Scientist: A lysine on a target loop meets an aspartate of our nanobody, at a site that is otherwise mostly helical. The target is a threonyl/alanyl tRNA synthetase SAD domain-containing protein from Parabasalia.

Its sequence is: MSHKNYDPPMHTTEHILNRTMDNIFKCGRSIGTHLEKKKSKCDYPLNRDLTPEEKKLIENTVNGVLAKNLEVKAIFLPPAEAAKLVDISKLPEGATDADIRIIQIGDYDNCACIGPHVAKTGDIKGRFKITSTSLEQNGICRIRWTCK

The starting nanobody is: DVQLVESGGGLVQPGGSLRLSCAASGRTLSNYNTGWFRQAPGKAREFVVAIFSGGNTVDAVSLEGRFTISRDNAKNTVYLQINSLRPEDTAVYYCASDRRYYGGSVLDPEAYAYWGQGTLVTVSS

Predicted starting complex, target first:
Amino acid sequence: MSHKNYDPPMHTTEHILNRTMDNIFKCGRSIGTHLEKKKSKCDYPLNRDLTPEEKKLIENTVNGVLAKNLEVKAIFLPPAEAAKLVDISKLPEGATDADIRIIQIGDYDNCACIGPHVAKTGDIKGRFKITSTSLEQNGICRIRWTCK
Amino acid sequence: DVQLVESGGGLVQPGGSLRLSCAASGRTLSNYNTGWFRQAPGKAREFVVAIFSGGNTVDAVSLEGRFTISRDNAKNTVYLQINSLRPEDTAVYYCASDRRYYGGSVLDPEAYAYWGQGTLVTVSS
Repeated sequence: MSHKNYDPPMHTTEHILNRTMDNIFKCGRSIGTHLEKKKSKCDYPLNRDLTPEEKKLIENTVNGVLAKNLEVKAIFLPPAEAAKLVDISKLPEGATDADIRIIQIGDYDNCACIGPHVAKTGDIKGRFKITSTSLEQNGICRIRWTCK
Repeated sequence: DVQLVESGGGLVQPGGSLRLSCAASGRTLSNYNTGWFRQAPGKAREFVVAIFSGGNTVDAVSLEGRFTISRDNAKNTVYLQINSLRPEDTAVYYCASDRRYYGGSVLDPEAYAYWGQGTLVTVSS
């Protein structure tokens, strides 16, 4: 419900950013996301801000994934099969009573998700750029970004 | 005991290519992150590239995509392909396997619990 108004290019880019962040920092996916075409933000529990080198690594990695023109597919799996691909322990109660929708971005990411996405990462016509980062009060690292 | 053994270093000409290997025992590398670092004479050890347990990779931006990591799960071995070699690539190259529970980033040598002995790459005309 909260994701149905997301812009598909920004939403797909957000999934790529999440996998990139979890790979680099072992921090999990964003715990606070806001997506707009002009400005978006994602929140990660890093307890520190990012270094310039880390920002460049993230930008290079996300843009590299976008450039691969990966297929973005929705698949539906029973909970036992879905658990092999994603962490289903965080889903709302009752969500595991039916098949779970998983968004696959090539071999790069799997995420349980009900929102809209592009068909291929090459359909995203912007360049991912981190516009700023900050360490918020609760140890949350906030990444503000665009994809234009 | 976890052991990482690098091989494949040697003398190469500028513009050439080289493939380094890192064979592991005591740990299944596909369950961990594995990184390559290098240390040039008189310099700090620096991040080159990593492969994550899930198979995704990341490489240092300053190296301009000339360094590619891959993993052969059946051989429990990670490779580093180095292309378009330059004299500034001369260094000892180290394979490293992650610490599992570390709050920093893949760039940080402290993220890695096990290190190989290194293999020397020398680039000269």

Colleague: Every structure and binding change here is computed from modelled interfaces, not measured. Numbering runs sequentially along each chain, without an antibody scheme.

Scientist: What does V58A do in CDR2?

Colleague: It is predicted to be about neutral, so the starting design remains the current lead. Valine rests against target I24, L57 and T61, while alanine reaches only L57. Binder D59 gains a backbone hydrogen bond to target N60, which may offset the lost packing.

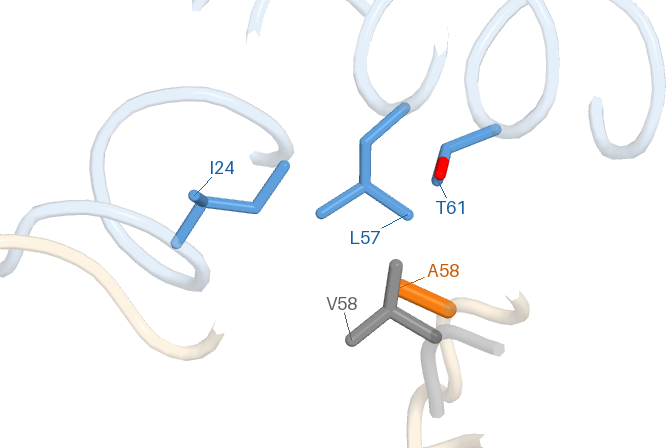
V58A beside target I24, L57 and T61, with the old side chain gray, the new one orange and target residues blue. In every panel, a dashed line is a polar contact in that particular model; the description keeps to bonds found in a majority of the models.

Scientist: And D98S, in CDR3?

Colleague: Predicted binding is greatly reduced. D98 forms a salt bridge with that loop lysine, target K26, and the variant has no reliable bound structure. Serine is shorter and uncharged, so losing the charge pair is the likely cause.

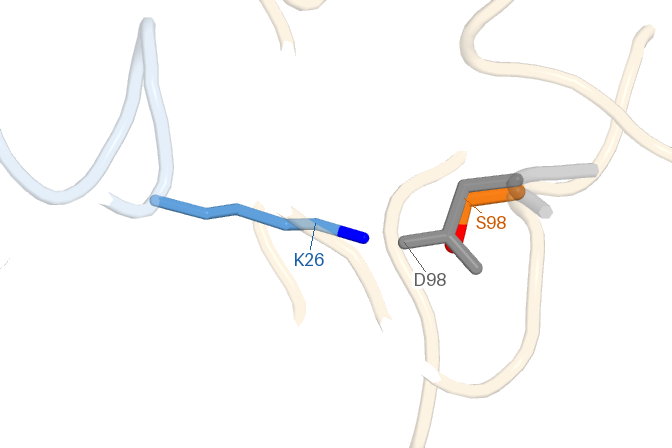
D98S overlaid on the earlier pose, near target K26.

Scientist: What about D98L+G104F, both in CDR3?

Colleague: The pair is far inferior by the score, with no dependable placement. Leucine cannot form the salt bridge, and phenylalanine adds bulk where glycine just grazes target I24, F25 and R48. Either mutation could be responsible.

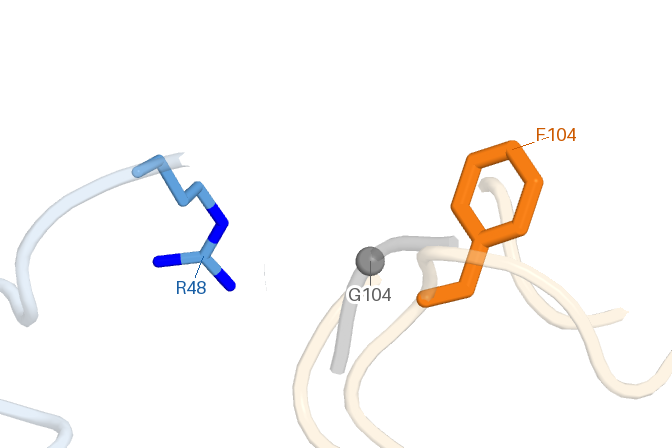
G104F superimposed on the earlier pose, beside target R48.

Scientist: How does S105R+L107I fare in the same loop?

Colleague: It is predicted to be strongly deleterious. S105 lies against target F25 and hydrogen-bonds to E54, while L107 nestles among target E53, E54 and L57. The new contacts are uncertain, but arginine may be too long, and isoleucine branches closer to the backbone than leucine does.

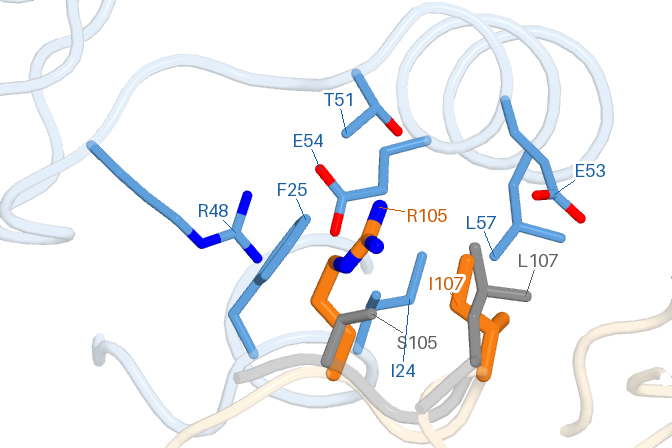
S105R+L107I on the earlier pose, with target F25, E53, E54 and L57.

Scientist: And F52R+T57I, in CDR2?

Colleague: Predicted binding falls sharply, and no arrangement is convincing. F52 covers target N23 and I24, whereas T57 only brushes target T61. Putting a charge against nonpolar I24 could be costly, though this trial doesn't separate the mutations.

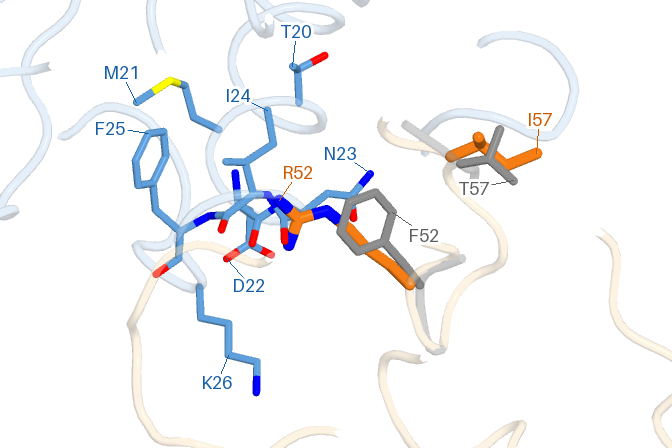
F52R+T57I placed on the earlier pose, around target N23 and I24.

Scientist: What happens with S105Q?

Colleague: It is much inferior by the score and cannot be placed reliably. Glutamine can also donate a hydrogen bond, so polarity alone seems insufficient. Serine's small size probably lets it reach target E54 while fitting against F25.

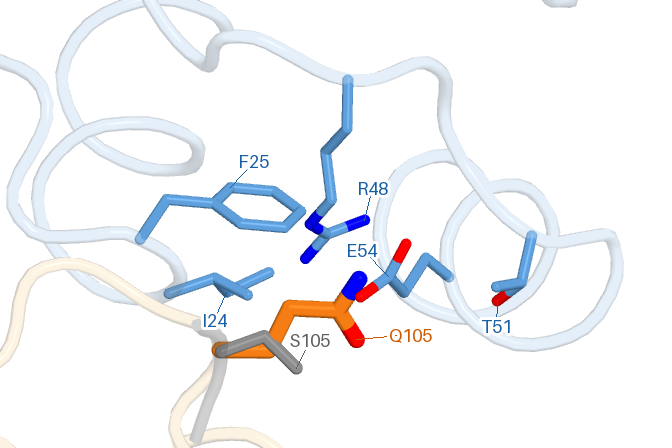
S105Q overlaid on the earlier pose, near target F25 and E54.

Scientist: And T57P+D98N?

Colleague: That is predicted to be highly deleterious, leaving the bound geometry unresolved. Asparagine keeps aspartate's shape but lacks the charge that complements target K26. Proline might separately distort the CDR2 backbone near target T61.

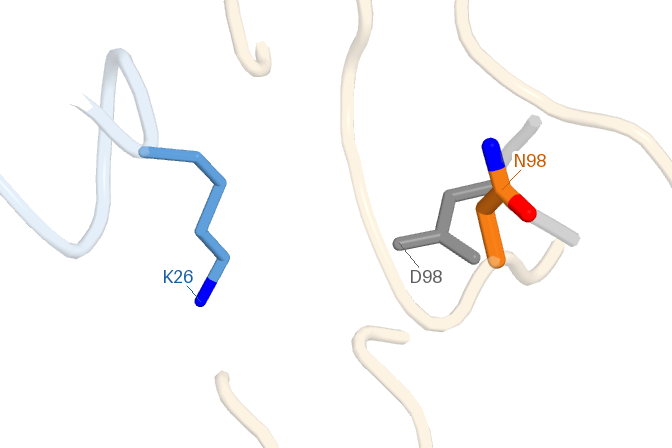
D98N beside target K26.

Scientist: What does V106F do in CDR3?

Colleague: It greatly reduces predicted binding. V106 packs against target I24, and their backbones share a hydrogen bond. The variant gives no trustworthy contacts, but a bulky ring could push those backbones apart.

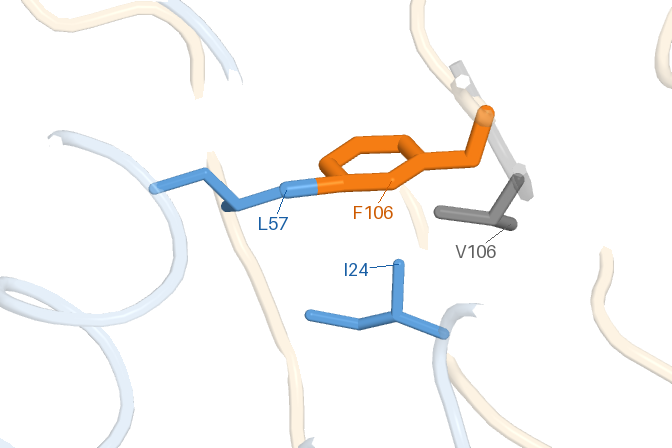
V106F with target I24 and L57.

Scientist: And next door, L107F?

Colleague: It is far inferior by the score, with an uncertain pose. Leucine lies along target E53, E54 and L57. Phenylalanine is also hydrophobic, so the trouble is probably fitting a larger, flat side chain against that helix.

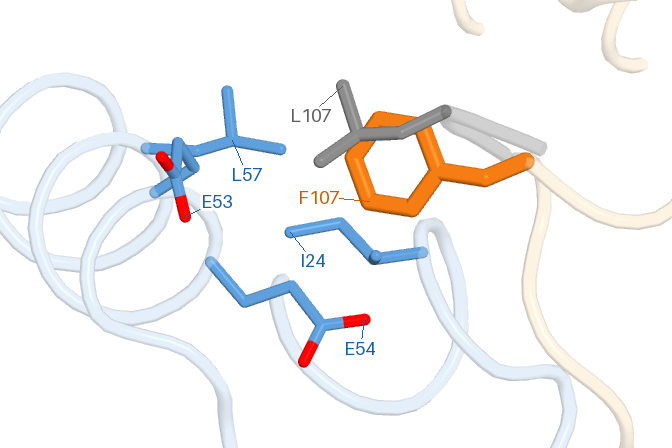
L107F with target E53, E54 and L57.

Scientist: How about N56L+V58L, in CDR2?

Colleague: Predicted binding is much reduced, and no clear complex emerges. N56 leans on target Y108 and hydrogen-bonds to its backbone, a bond leucine's side chain cannot make. The longer residue at 58 might also crowd target I24, L57 and T61.

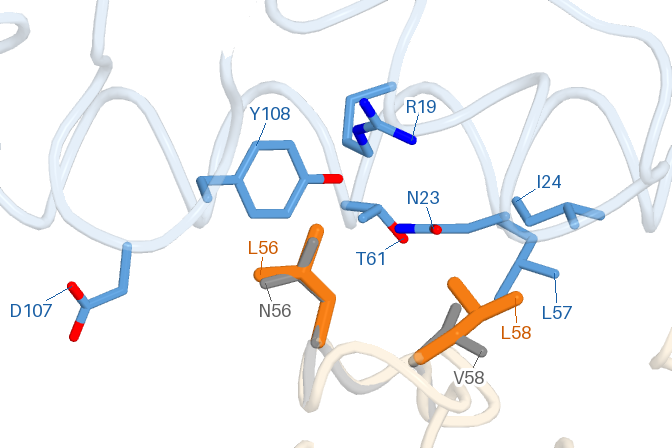
N56L+V58L on the earlier pose, with target I24, L57, T61 and Y108.

Scientist: And N56R+R100D, spanning CDR2 and CDR3?

Colleague: Together they are predicted to be strongly deleterious, with no reliable docking. Arginine may be too long to copy asparagine's bond to target Y108. R100 has a backbone hydrogen bond to target K26, and although an acid near that lysine sounds attractive, its own effect is hidden here.

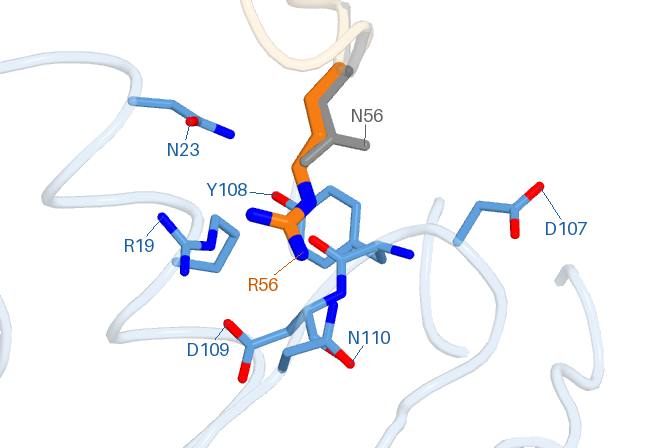
N56R superimposed on the earlier pose, near target R19, N23, D107 and Y108.

Scientist: What about D98Q?

Colleague: Predicted binding drops steeply, and the placement is again doubtful. Glutamine is polar but neutral. Every replacement so far removes the negative charge facing target K26, which suggests that the salt bridge matters.

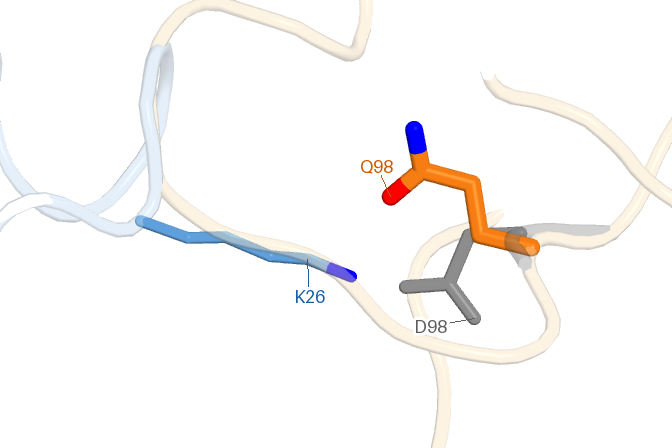
D98Q placed on the earlier pose, beside target K26.

Scientist: What does Y101S do in CDR3?

Colleague: It is predicted to be beneficial and becomes the current lead. Neither tyrosine nor serine touches the target consistently, but binder R99 gains a backbone hydrogen bond to target K26. Removing the ring may let the loop settle differently, an indirect effect.

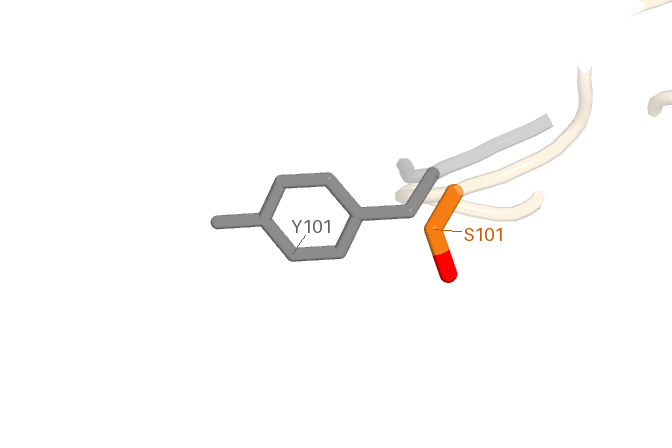
Y101S, with no target residue near enough to be drawn.

Scientist: And N56F on that background?

Colleague: It is far inferior to the current lead by the score. Phenylalanine touches target K68 and D107 as well as Y108, but gives up the hydrogen bond to Y108's backbone. Broader packing apparently fails to replace that polar interaction.

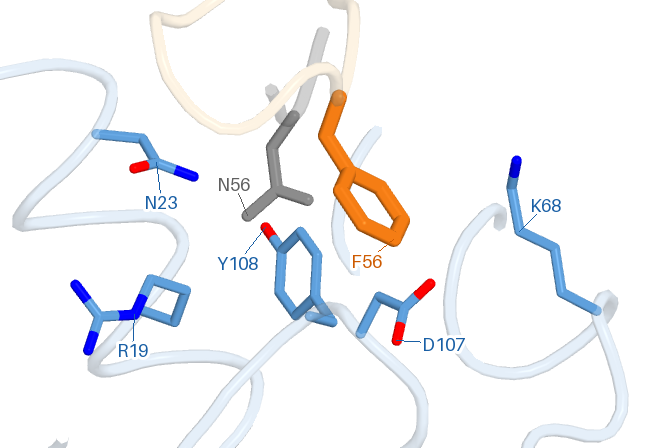
N56F among target K68, D107 and Y108.

Scientist: How does N33Y+L107Y fare?

Colleague: Predicted binding is greatly reduced, without a credible bound structure. N33, in CDR1, only skims target N23 and K26, and may have little room to grow. Tyrosine at 107 may fit the target helix poorly, as phenylalanine seems to, but the effects aren't separable.

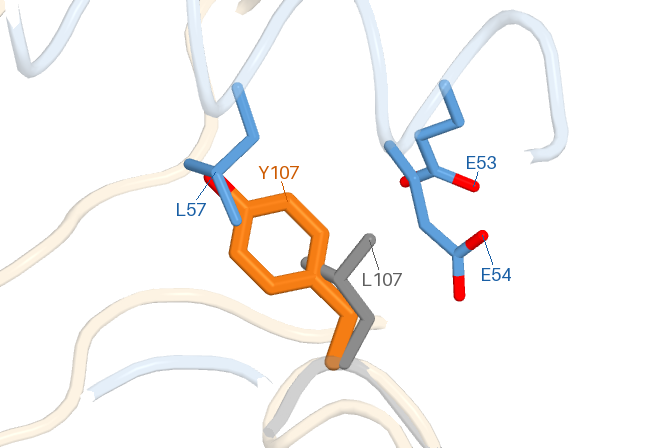
L107Y overlaid on the earlier pose, with target E53, E54 and L57.

Scientist: What about G54N+R100G?

Colleague: Predicted binding is improved, and both join Y101S in the current lead. In CDR2, G54 has no lasting contact, whereas asparagine hydrogen-bonds to target N23. Glycine at 100 hardly reaches target K26, and the backbone bonds to that lysine from binder positions 99 and 100 disappear. The new bond may outweigh those losses, or glycine may relax CDR3; neither mutation is tested alone.

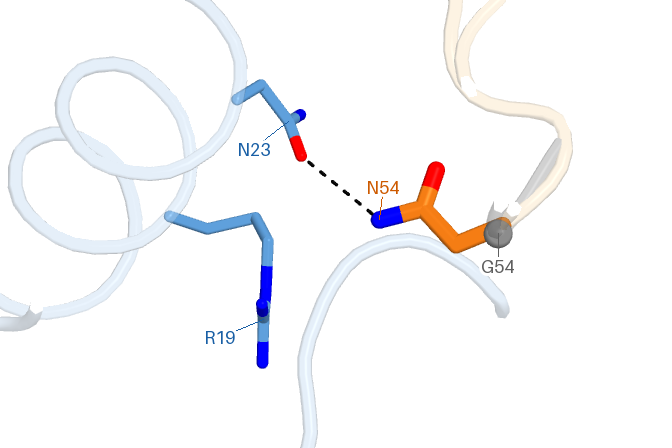
G54N beside target R19 and N23.

Scientist: And N56F+G100R?

Colleague: The pair is predicted to be deleterious, so the current lead stands. Phenylalanine trades the hydrogen bond for packing against target K68, L70, D107 and Y108. Arginine, like glycine, only grazes target K26. Binder N54 switches its bond from target N23 to the Y108 backbone, and framework V61 loses contact with target N60. Binder N33 gains a bond to the target N23 backbone and binder D98 adds packing against K26, apparently too little to compensate.

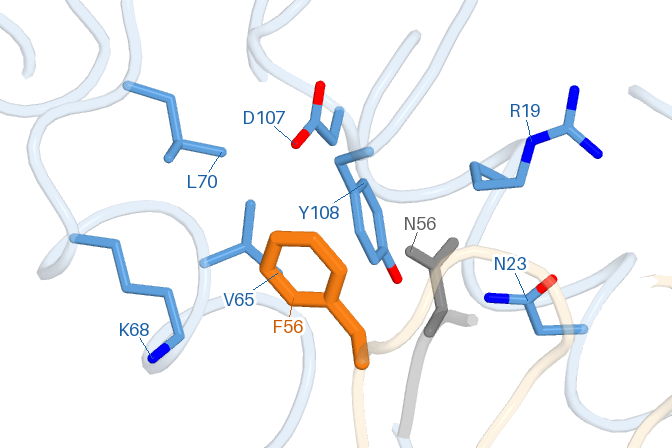
N56F among target K68, L70, D107 and Y108.

Scientist: Which design comes out best overall?

Colleague: The one carrying G54N+R100G+Y101S, which is far superior to the start by the score and has a confidently predicted interface.

Its sequence is: DVQLVESGGGLVQPGGSLRLSCAASGRTLSNYNTGWFRQAPGKAREFVVAIFSNGNTVDAVSLEGRFTISRDNAKNTVYLQINSLRPEDTAVYYCASDRGSYGGSVLDPEAYAYWGQGTLVTVSS

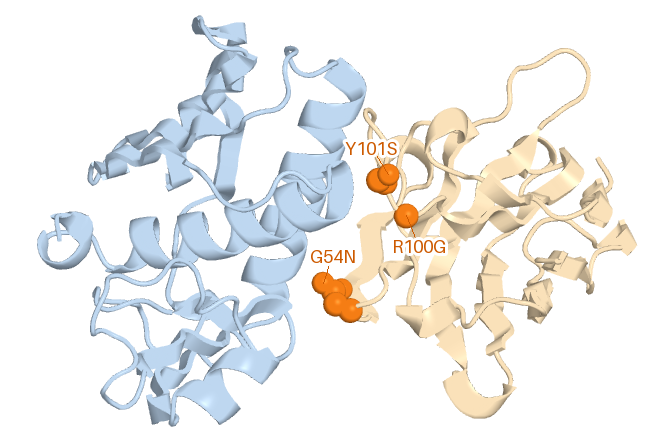
The final complex, with the target pale blue, the binder pale orange and the side chains changed by G54N+R100G+Y101S as orange spheres.

Scientist: So what does this target want from a binder?

Colleague: In CDR3, the predictions favor aspartate at 98 opposite target K26, a lysine that binder Y102 also rests against in the final design. They favor a compact run of small, polar S105 at target F25 and E54, V106 against target I24, and aliphatic L107 on the helix bearing target L57.

In CDR2, they favor keeping aromatic F52 over target N23 and I24, with asparagines at 54 and 56 bonding to target N23 and the Y108 backbone. The evidence for 52 and 54 comes only from paired mutations. Position 58 accepts valine or alanine, while framework V61 adds untested packing against target K56 and N60.

The predictions argue against neutralizing 98, lengthening 105, or placing aromatic rings at 56, 106 or 107. The modelled gains come from leaving those positions intact and adjusting the loop residues around them.